Designing a nanobody against a bacterial DUF3795 domain-containing protein

The starting design was a nanobody that sat against its target, a bacterial DUF3795 domain-containing protein, mainly through CDR3. Every structure and outcome described here was computed, and none was measured.

Target sequence: MEEKITLCGDNCLVCPRYNAKSDEELKKVAELWYRVGWRNTVVSNVEISCLGCSSHKQCTYRLVECIQEHNVNKCNQCRKYPCEKINHMLIRSEEYKRNCKIKCSHEEYSILEKAFFEKEINLAK

Starting nanobody: QVQLVESGGGLVQAGGSLRLSCAASGFTVSYYQMRWYRQAPGKEREWVAAIDPIDGRTYYADSVKGRFTISRDNAKNTVYLQMNSLKPEDTAVYYCNVEISFATPIGRNYWGQGTQVTVSA

Structure prediction before any mutation:
């Protein structure tokens, strides 16, 4: 499986979920995802497992449809970039970032910041 | 609302074939990685196959590679698992699965009710 910056600007190479392989590591990820509100329970190791990450990772902003409609490979190649959809995503991402600062240890936050909260920088590349 | 409904399970003799279907609603199957898992009695649920969004690249667990084929029909919003050369160890409940992100970088898993596949010797 190939790791990359996703269409939403996330970094799979540093994602703790992508990198968790042992049962112990997966359990820690499931507990962290629950603590930060990204899941409503501590889910099973099977459910928290990551089967890989592609540049077309799922996203509620339907970026996969959008790049196909505009005949581009990523958002920064679009004439409308940065569009309303991207700006809304970035605003919401700042909300999640602030929540993680409160709920995570310094080490946990450092990892999540690199994985999920550098979207604007990553999207510009 | 997201919903997955499996069908097509049953009893089959070893060496036989079966085709499972997963009818999806509330999302478009071609924009998400769709997956099949199975769970045999007394065992943990295990991954079987996946199909990637858009280009439809497929992946298989080693235990089923060459015998099972995952596919989709975008017009019907349905994913399939064609199971050939079935063995008794393929006996399990088979589940369709998708993970969908709502408003965060992290999503929620959705599962169907499962469909029983029983392979007799």
């Amino acid at each position: 499986m190939e790791e990359k910056i996703t269409l939403c600007g996330d970094n799979c190479l540093v994602c703790p979920r992508y990198n968790a392989k042992s049962d112990e590591e997966l359990k820690k990820v499931a507990e962290l995802w629950y603590r930060v509100g990204w899941r409503n329970t501590v889910v099973s190791n099977v459910e928290i497992s990551c089967l890989g990450c592609s540049s077309h990772k799922q996203c509620t902003y339907r970026l996969v449809e959008c790049i196909q409609e505009h005949n581009v490979n990523k958002c920064n190649q679009c004439r409308k970039y940065p569009c309303e959809k991207i700006n809304h995503m970035l605003i919401r991402s700042e909300e999640y970032k602030r929540n993680c600062k409160i709920k995570c240890s310094h080490e946990e936050y450092s990892i999540l910041e690199k994985a999920f909260f550098e979207k604007e920088i990553n999207l510009a590349k | 609302q997201v919903q997955l409904v499996e069908s097509g399970g049953g009893l089959v003799q070893a060496g036989g074939s079966l085709r499972l279907s997963c009818a999806a609603s509330g999302f478009t199957v071609s924009y998400y990685q769709m997956r099949w898992y199975r769970q045999a009695p007394g065992k943990e649920r295990e991954w079987v196959a996946a199909i990637d969004p858009i280009d439809g690249r497929t992946y298989y667990a080693d235990s089923v590679k060459g015998r099972f084929t995952i596919s989709r029909d975008n017009a019907k919003n349905t994913v399939y698992l064609q199971m050939n050369s079935l063995k008794p160890e393929d006996t399990a409940v088979y589940y369709c699965n998708v993970e969908i992100s709502f408003a965060t970088p992290i999503g929620r898993n959705y599962w169907g009710q499962g469909t029983q596949v029983t392979v007799s010797a």

Numbering runs sequentially along each chain, not by an antibody scheme. In CDR3, Glu99 formed salt bridges with target Arg17 and Arg39, while Pro105 and Ile106 lay against target Trp38. Binder Tyr31 and Ile54 rested on the helix carrying target Val64, and framework residues met target Val46, Glu47 and Leu51. Each candidate was compared with the parent sequence, the best design up to that point.

1. Ile54Gly/Phe102Tyr/Ala103Asp/Thr104Pro was favored by the calculation and became the parent sequence. In CDR3, Ala103 had simply touched target Tyr96, whereas aspartate hydrogen-bonded to target Tyr61 and Tyr96 and paired with Arg92. Pro104 settled against target Cys8 and Tyr61, and Tyr102 against target Thr60. These gains plausibly outweighed the packing lost at position 54 in CDR2, though no single change could be credited.

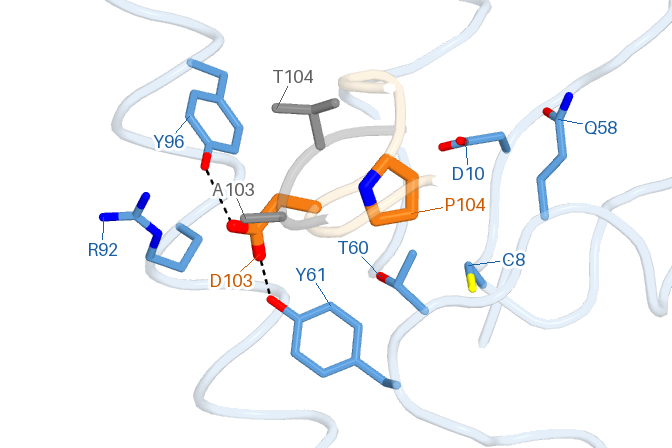
Thr104Pro and Ala103Asp near target Cys8, Tyr61, Arg92 and Tyr96, with old side chains gray, new ones orange and target residues blue. Only one of the repeated predictions is pictured each time, with dashes for its possible hydrogen bonds; the description keeps to bonds found in a majority of the models.

2. Gln33Asp/Ser101Tyr/Asp103Thr/Pro104Asn scored below the parent sequence. Tyr101 and Asn104 found hydrogen bonds to target Arg17 and Asp10, respectively, but Thr103 lacked the aspartate's salt bridge and both its hydrogen bonds. Losing that network may have cost more than the new bonds repaid.

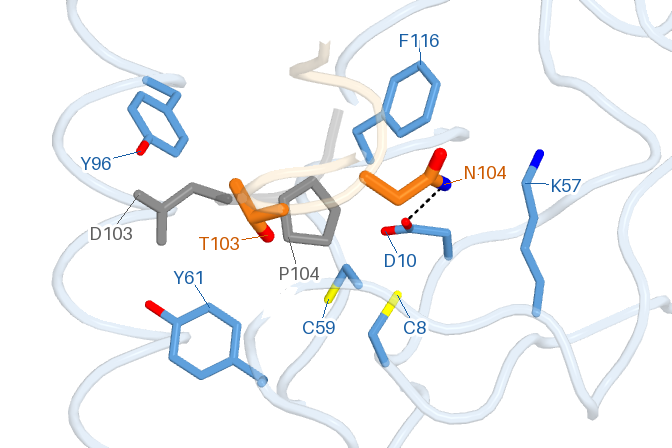
Pro104Asn and Asp103Thr near target Asp10, Tyr61 and Tyr96.

3. Pro105Ile was strongly disfavored by the calculation, leaving no reliable binding pose. Proline had nestled against target Trp38 and Phe116, its backbone bonded to target Arg39. Since isoleucine is also hydrophobic, the ring's shape or its restraint on the loop probably mattered.

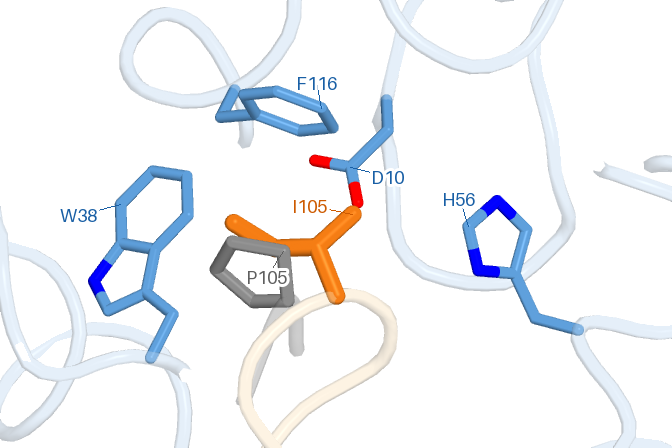
Pro105Ile beside target Trp38 and Phe116.

4. Asp52Asn/Arg108Glu scored about level with the parent sequence and was not kept. Position 52 in CDR2 only grazed the target with either side chain. Glu108 gave up the arginine's contact with target Asn40, while binder Tyr31 and Pro53 gained contacts, to no net benefit.

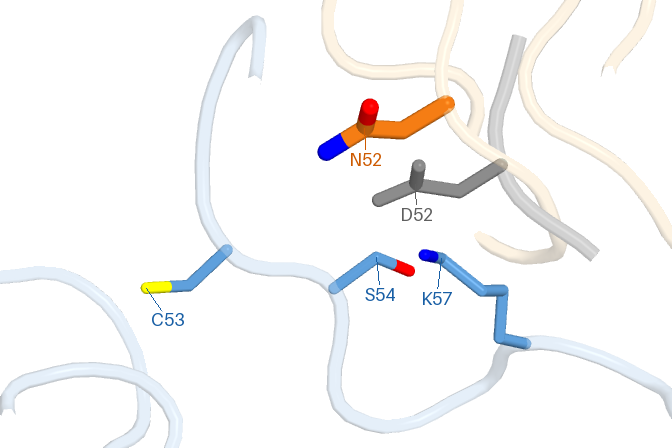
Asp52Asn near target Cys53, Ser54 and Lys57.

5. For Ser101Gly/Asp103Gly, the predicted effect was strongly negative, and the nanobody could not be placed with confidence. Ser101 had made little contact, but Asp103 had engaged target Tyr61, Arg92 and Tyr96. Besides removing that side chain, the two glycines may have made CDR3 too flexible.

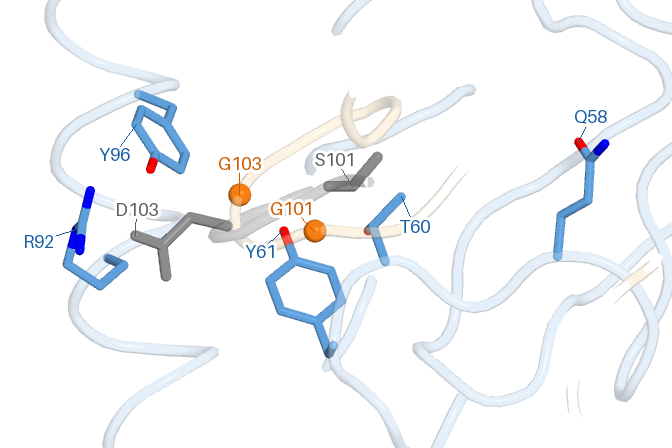
Asp103Gly and Ser101Gly with target Thr60, Tyr61, Arg92 and Tyr96.

6. Arg35Ser/Arg108Leu scored far below the parent sequence, with no dependable pose. Arg35 in CDR1 had leaned on target Leu51, and Arg108 on target Asn40. Because position 108 had tolerated glutamate, shortening residue 35 was the likelier cause, although leucine could have brought its own problems.

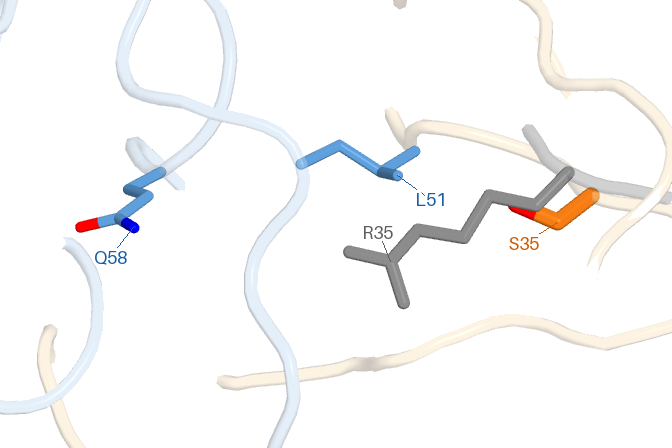
Arg35Ser near target Leu51 and Gln58.

7. Tyr32Phe/Glu99Gln/Tyr102Gln/Pro105Thr was predicted to bind much more weakly, and its placement was uncertain. It neutralized the glutamate that had paired with target Arg17 and Arg39, removed the tyrosine from target Thr60, and replaced the proline beside target Trp38. Any of these could have contributed.

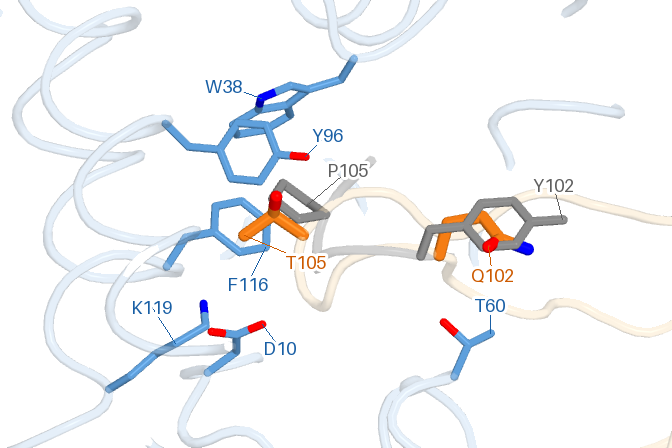
Pro105Thr and Tyr102Gln with target Trp38, Thr60 and Phe116.

8. Tyr102Gly/Asp103Val was expected to reduce affinity. Gly102 lost the packing and backbone hydrogen bond at target Thr60. Valine still touched target Tyr61, Arg92 and Tyr96 but offered neither charge nor hydrogen bonds, suggesting that filling this polar site was not enough.

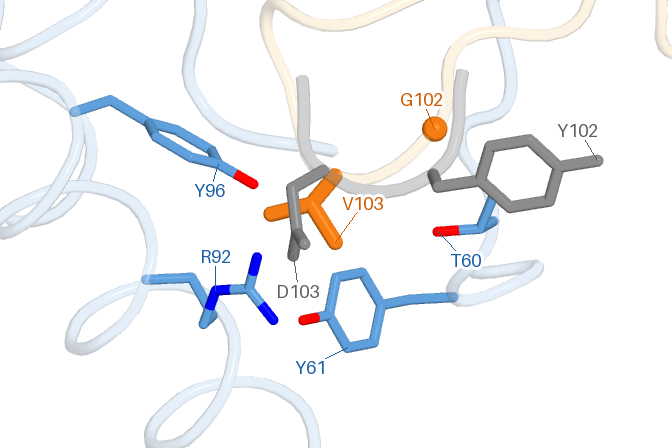
Asp103Val and Tyr102Gly near target Thr60, Tyr61, Arg92 and Tyr96.

9. Asp52Asn alone had an essentially neutral predicted effect, and the parent sequence stood. The amide merely brushed target Cys53 and Ser54, so charge at this peripheral position seemed unimportant. Comparison with candidate 4 implied that Arg108Glu had also made little difference.

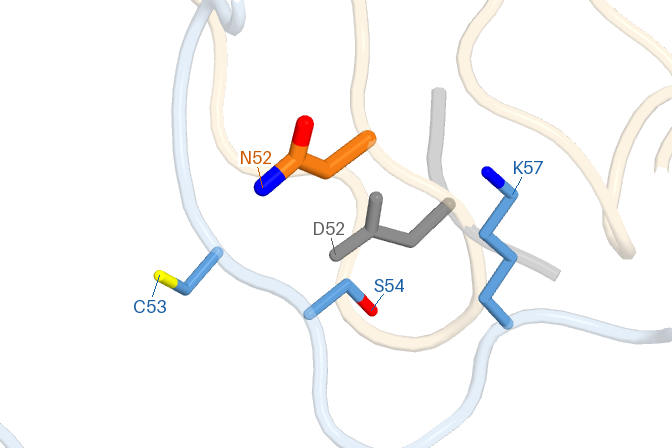
Asp52Asn beside target Cys53, Ser54 and Lys57.

10. Ser30Leu/Gly107Tyr was disfavored by the calculation. Position 30 in CDR1 made no lasting contact either way. Tyr107 reached target Arg39 and Gln58, but the glycine's backbone bond to target Trp38 disappeared, as did those from Pro105 to target Arg39 and from Asn109 to target Glu47. The bulky ring may have displaced the loop.

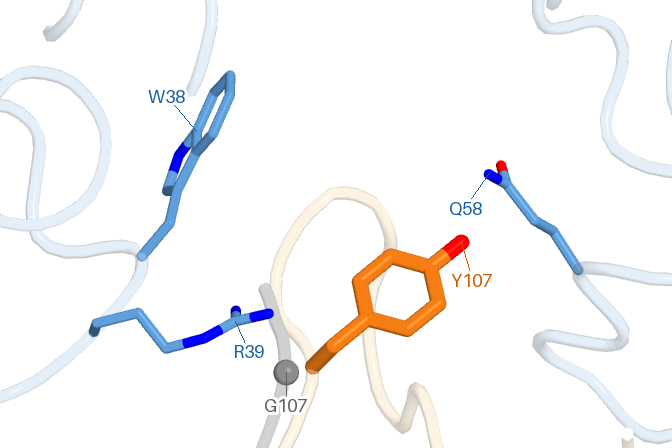
Gly107Tyr with target Trp38, Arg39 and Gln58.

11. Gly54Ile/Ser101Glu was predicted to bind more tightly and became the parent sequence. Restoring isoleucine recovered hydrophobic contact with target Val64. Where serine had hardly touched, Glu101 formed a backbone-to-backbone hydrogen bond with target Thr60, and it placed an acid near target Arg17. Binder Tyr31 and Pro104 also gained bonds to target Gln68 and Lys119, respectively, though Tyr31 lost one to target Glu65. Neither change was tested alone.

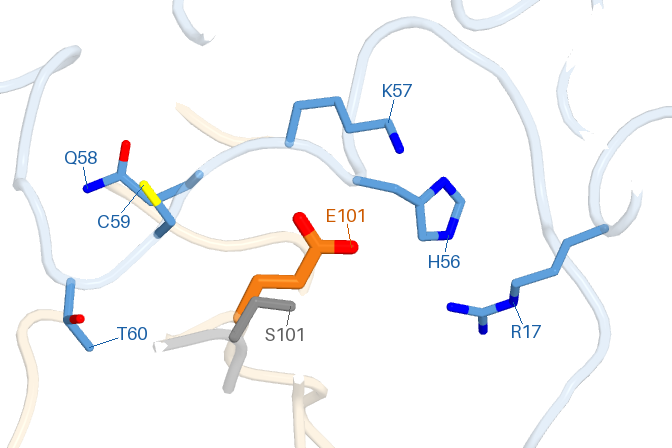
Ser101Glu near target Arg17, Lys57 and Thr60.

12. Tyr31Asp/Gly107Thr scored below the new parent sequence. In CDR1, tyrosine had covered target Gln58, Val64 and Glu65. Aspartate traded that packing for a salt bridge with target Arg62 and sat close to target Glu65, where repulsion was likely. Thr107 still bonded to target Arg39, though its added bulk may also have hurt.

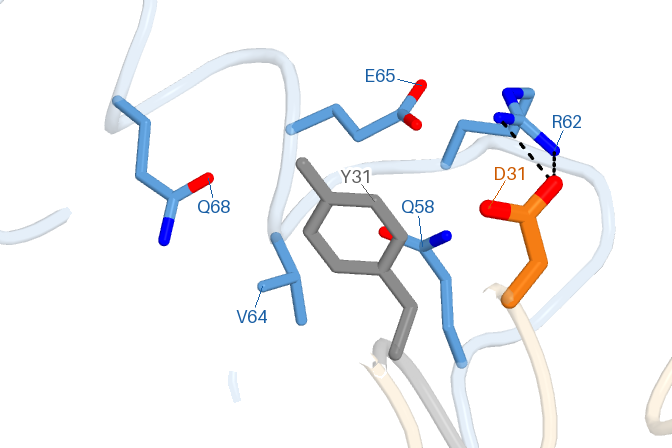
Tyr31Asp with target Arg62, Val64, Glu65 and Gln68.

13. The predicted effect of Tyr102Arg/Pro104Ile was negative. Arginine kept the backbone bond to target Thr60 but lost the ring's packing there. Isoleucine made only glancing contacts, whereas proline had fitted against target Cys8, Cys59 and Tyr61 and bonded through its backbone to Lys119. This stretch of CDR3 apparently sat less snugly.

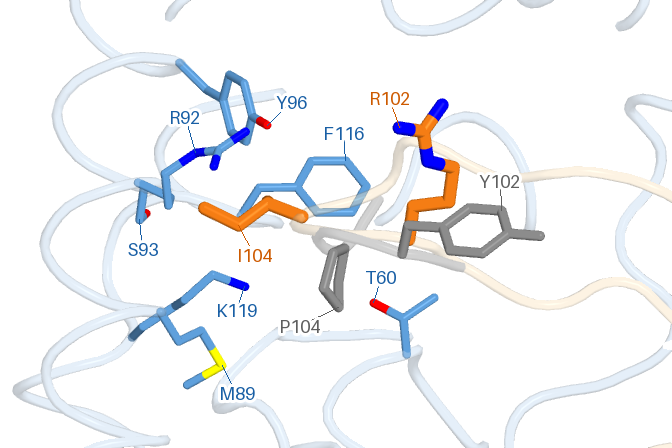
Pro104Ile and Tyr102Arg near target Thr60, Met89, Tyr96 and Lys119.

14. Pro104His was predicted to bind more weakly. Histidine still touched target Cys8, reached Thr60 and Phe116, and hydrogen-bonded to Asp10, but it lost the contacts with target Cys59, Tyr61 and Lys119. This single change suggested that proline's compact, rigid fit was worth more than a new polar bond.

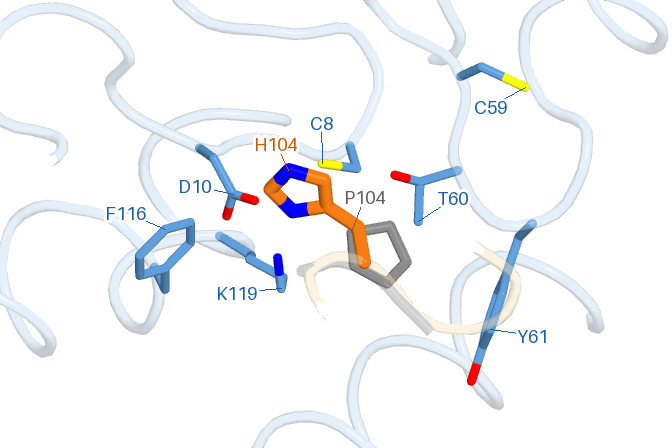
Pro104His with target Cys8, Asp10, Tyr61 and Phe116.

15. Tyr59Glu/Gly107Asp was strongly disfavored by the calculation, even though Asp107 formed a salt bridge with target Arg39. Glu59 in CDR2 scarcely reached the target. Elsewhere, Asp103 lost packing against target Tyr61 and Pro104 against target Cys59, hinting at a shifted loop, but the contacts did not explain so large a drop.

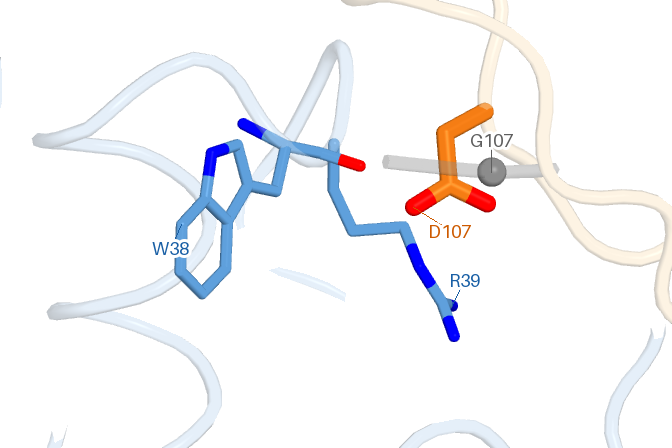
Gly107Asp beside target Trp38 and Arg39.

16. Arg35Ser/Glu99Asp/Gly107Glu/Asn109Lys was expected to reduce affinity sharply and gave no trustworthy pose. It shortened both the side chain on target Leu51 and the acid between target Arg17 and Arg39, put a side chain on residue 107, and replaced the asparagine bonded to target Glu47. Their individual effects could not be separated.

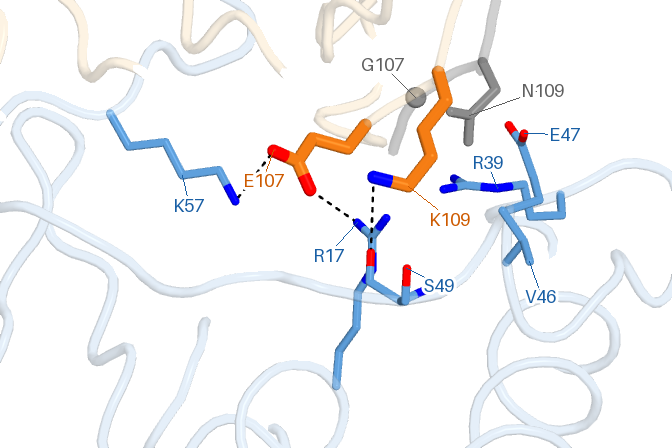
Gly107Glu and Asn109Lys near target Arg17, Arg39 and Glu47.

17. Asn109His was expected to enhance affinity and was carried forward. Near the end of CDR3, asparagine had touched target Glu47 and bonded to its backbone. Histidine kept the packing, hydrogen-bonded to target Arg39 instead, and lay against target Arg39 and Val43. Its larger, polar ring probably suited this partly charged, partly hydrophobic patch.

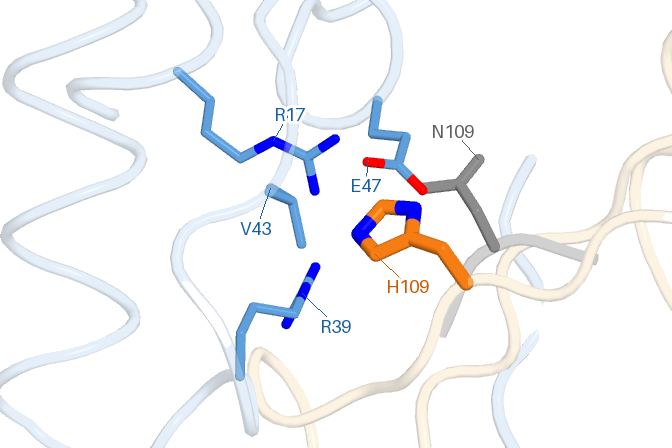
Asn109His with target Arg39, Val43 and Glu47.

18. Tyr31Asp/Asp52Asn/Pro53Asp/His109Asn scored far below the parent sequence. Reverting position 109 surrendered its contacts with target Arg39 and Val43. Asp31 again faced the like charge of target Glu65, and Asp53 lost the proline's contact with target His56. These losses probably added up, since Asp52Asn alone had been neutral.

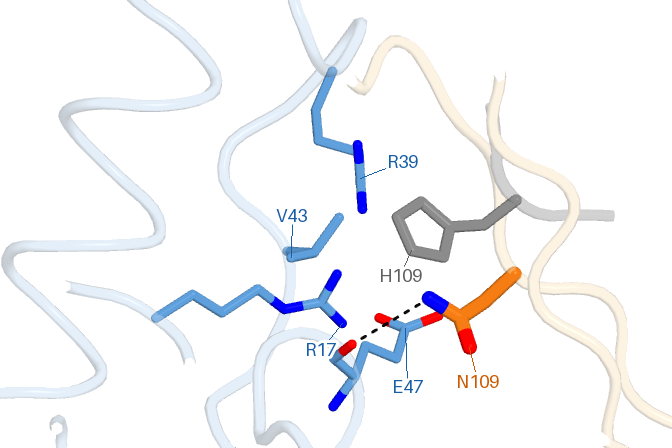
His109Asn with target Arg39, Val43 and Glu47.

The best design was candidate 17, which carried Ser101Glu/Phe102Tyr/Ala103Asp/Thr104Pro/Asn109His relative to the start. It scored far above the starting nanobody, with a confidently predicted interface.

Final sequence: QVQLVESGGGLVQAGGSLRLSCAASGFTVSYYQMRWYRQAPGKEREWVAAIDPIDGRTYYADSVKGRFTISRDNAKNTVYLQMNSLKPEDTAVYYCNVEIEYDPPIGRHYWGQGTQVTVSA

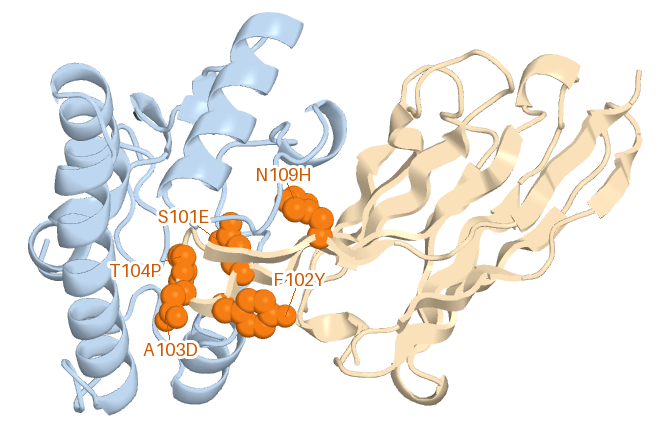
The whole final complex, with the target pale blue, the binder pale orange and side chains that differ from the start as orange spheres.

The predictions favored a binder whose CDR3 carried the interface, matching acids to the target's arginines. In the final model, Glu99 paired with target Arg17 and Arg39, Glu101 with target Arg17, and Asp103 with target Arg92 while also bonding to two target tyrosines. They favored an aromatic ring at 102 against target Thr60, prolines at 104 and 105 against the target's cysteines and aromatic rings, and histidine at 109. Single changes gave the clearest support at 104, 105 and 109. Outside CDR3, Tyr31, Arg35, Pro53, Ile54 and the framework supplied packing, while positions 52 and 108 tolerated asparagine and glutamate, respectively.

The predictions argued against replacing either CDR3 proline, removing the acid at 103, or placing an acid at 31 beside target Glu65. Every candidate that altered Arg35, Glu99 or Gly107 also scored lower, although always with other changes present. For this target, they favored preserving the loop's close fit, and a new hydrogen bond or salt bridge did not by itself ensure tighter predicted binding.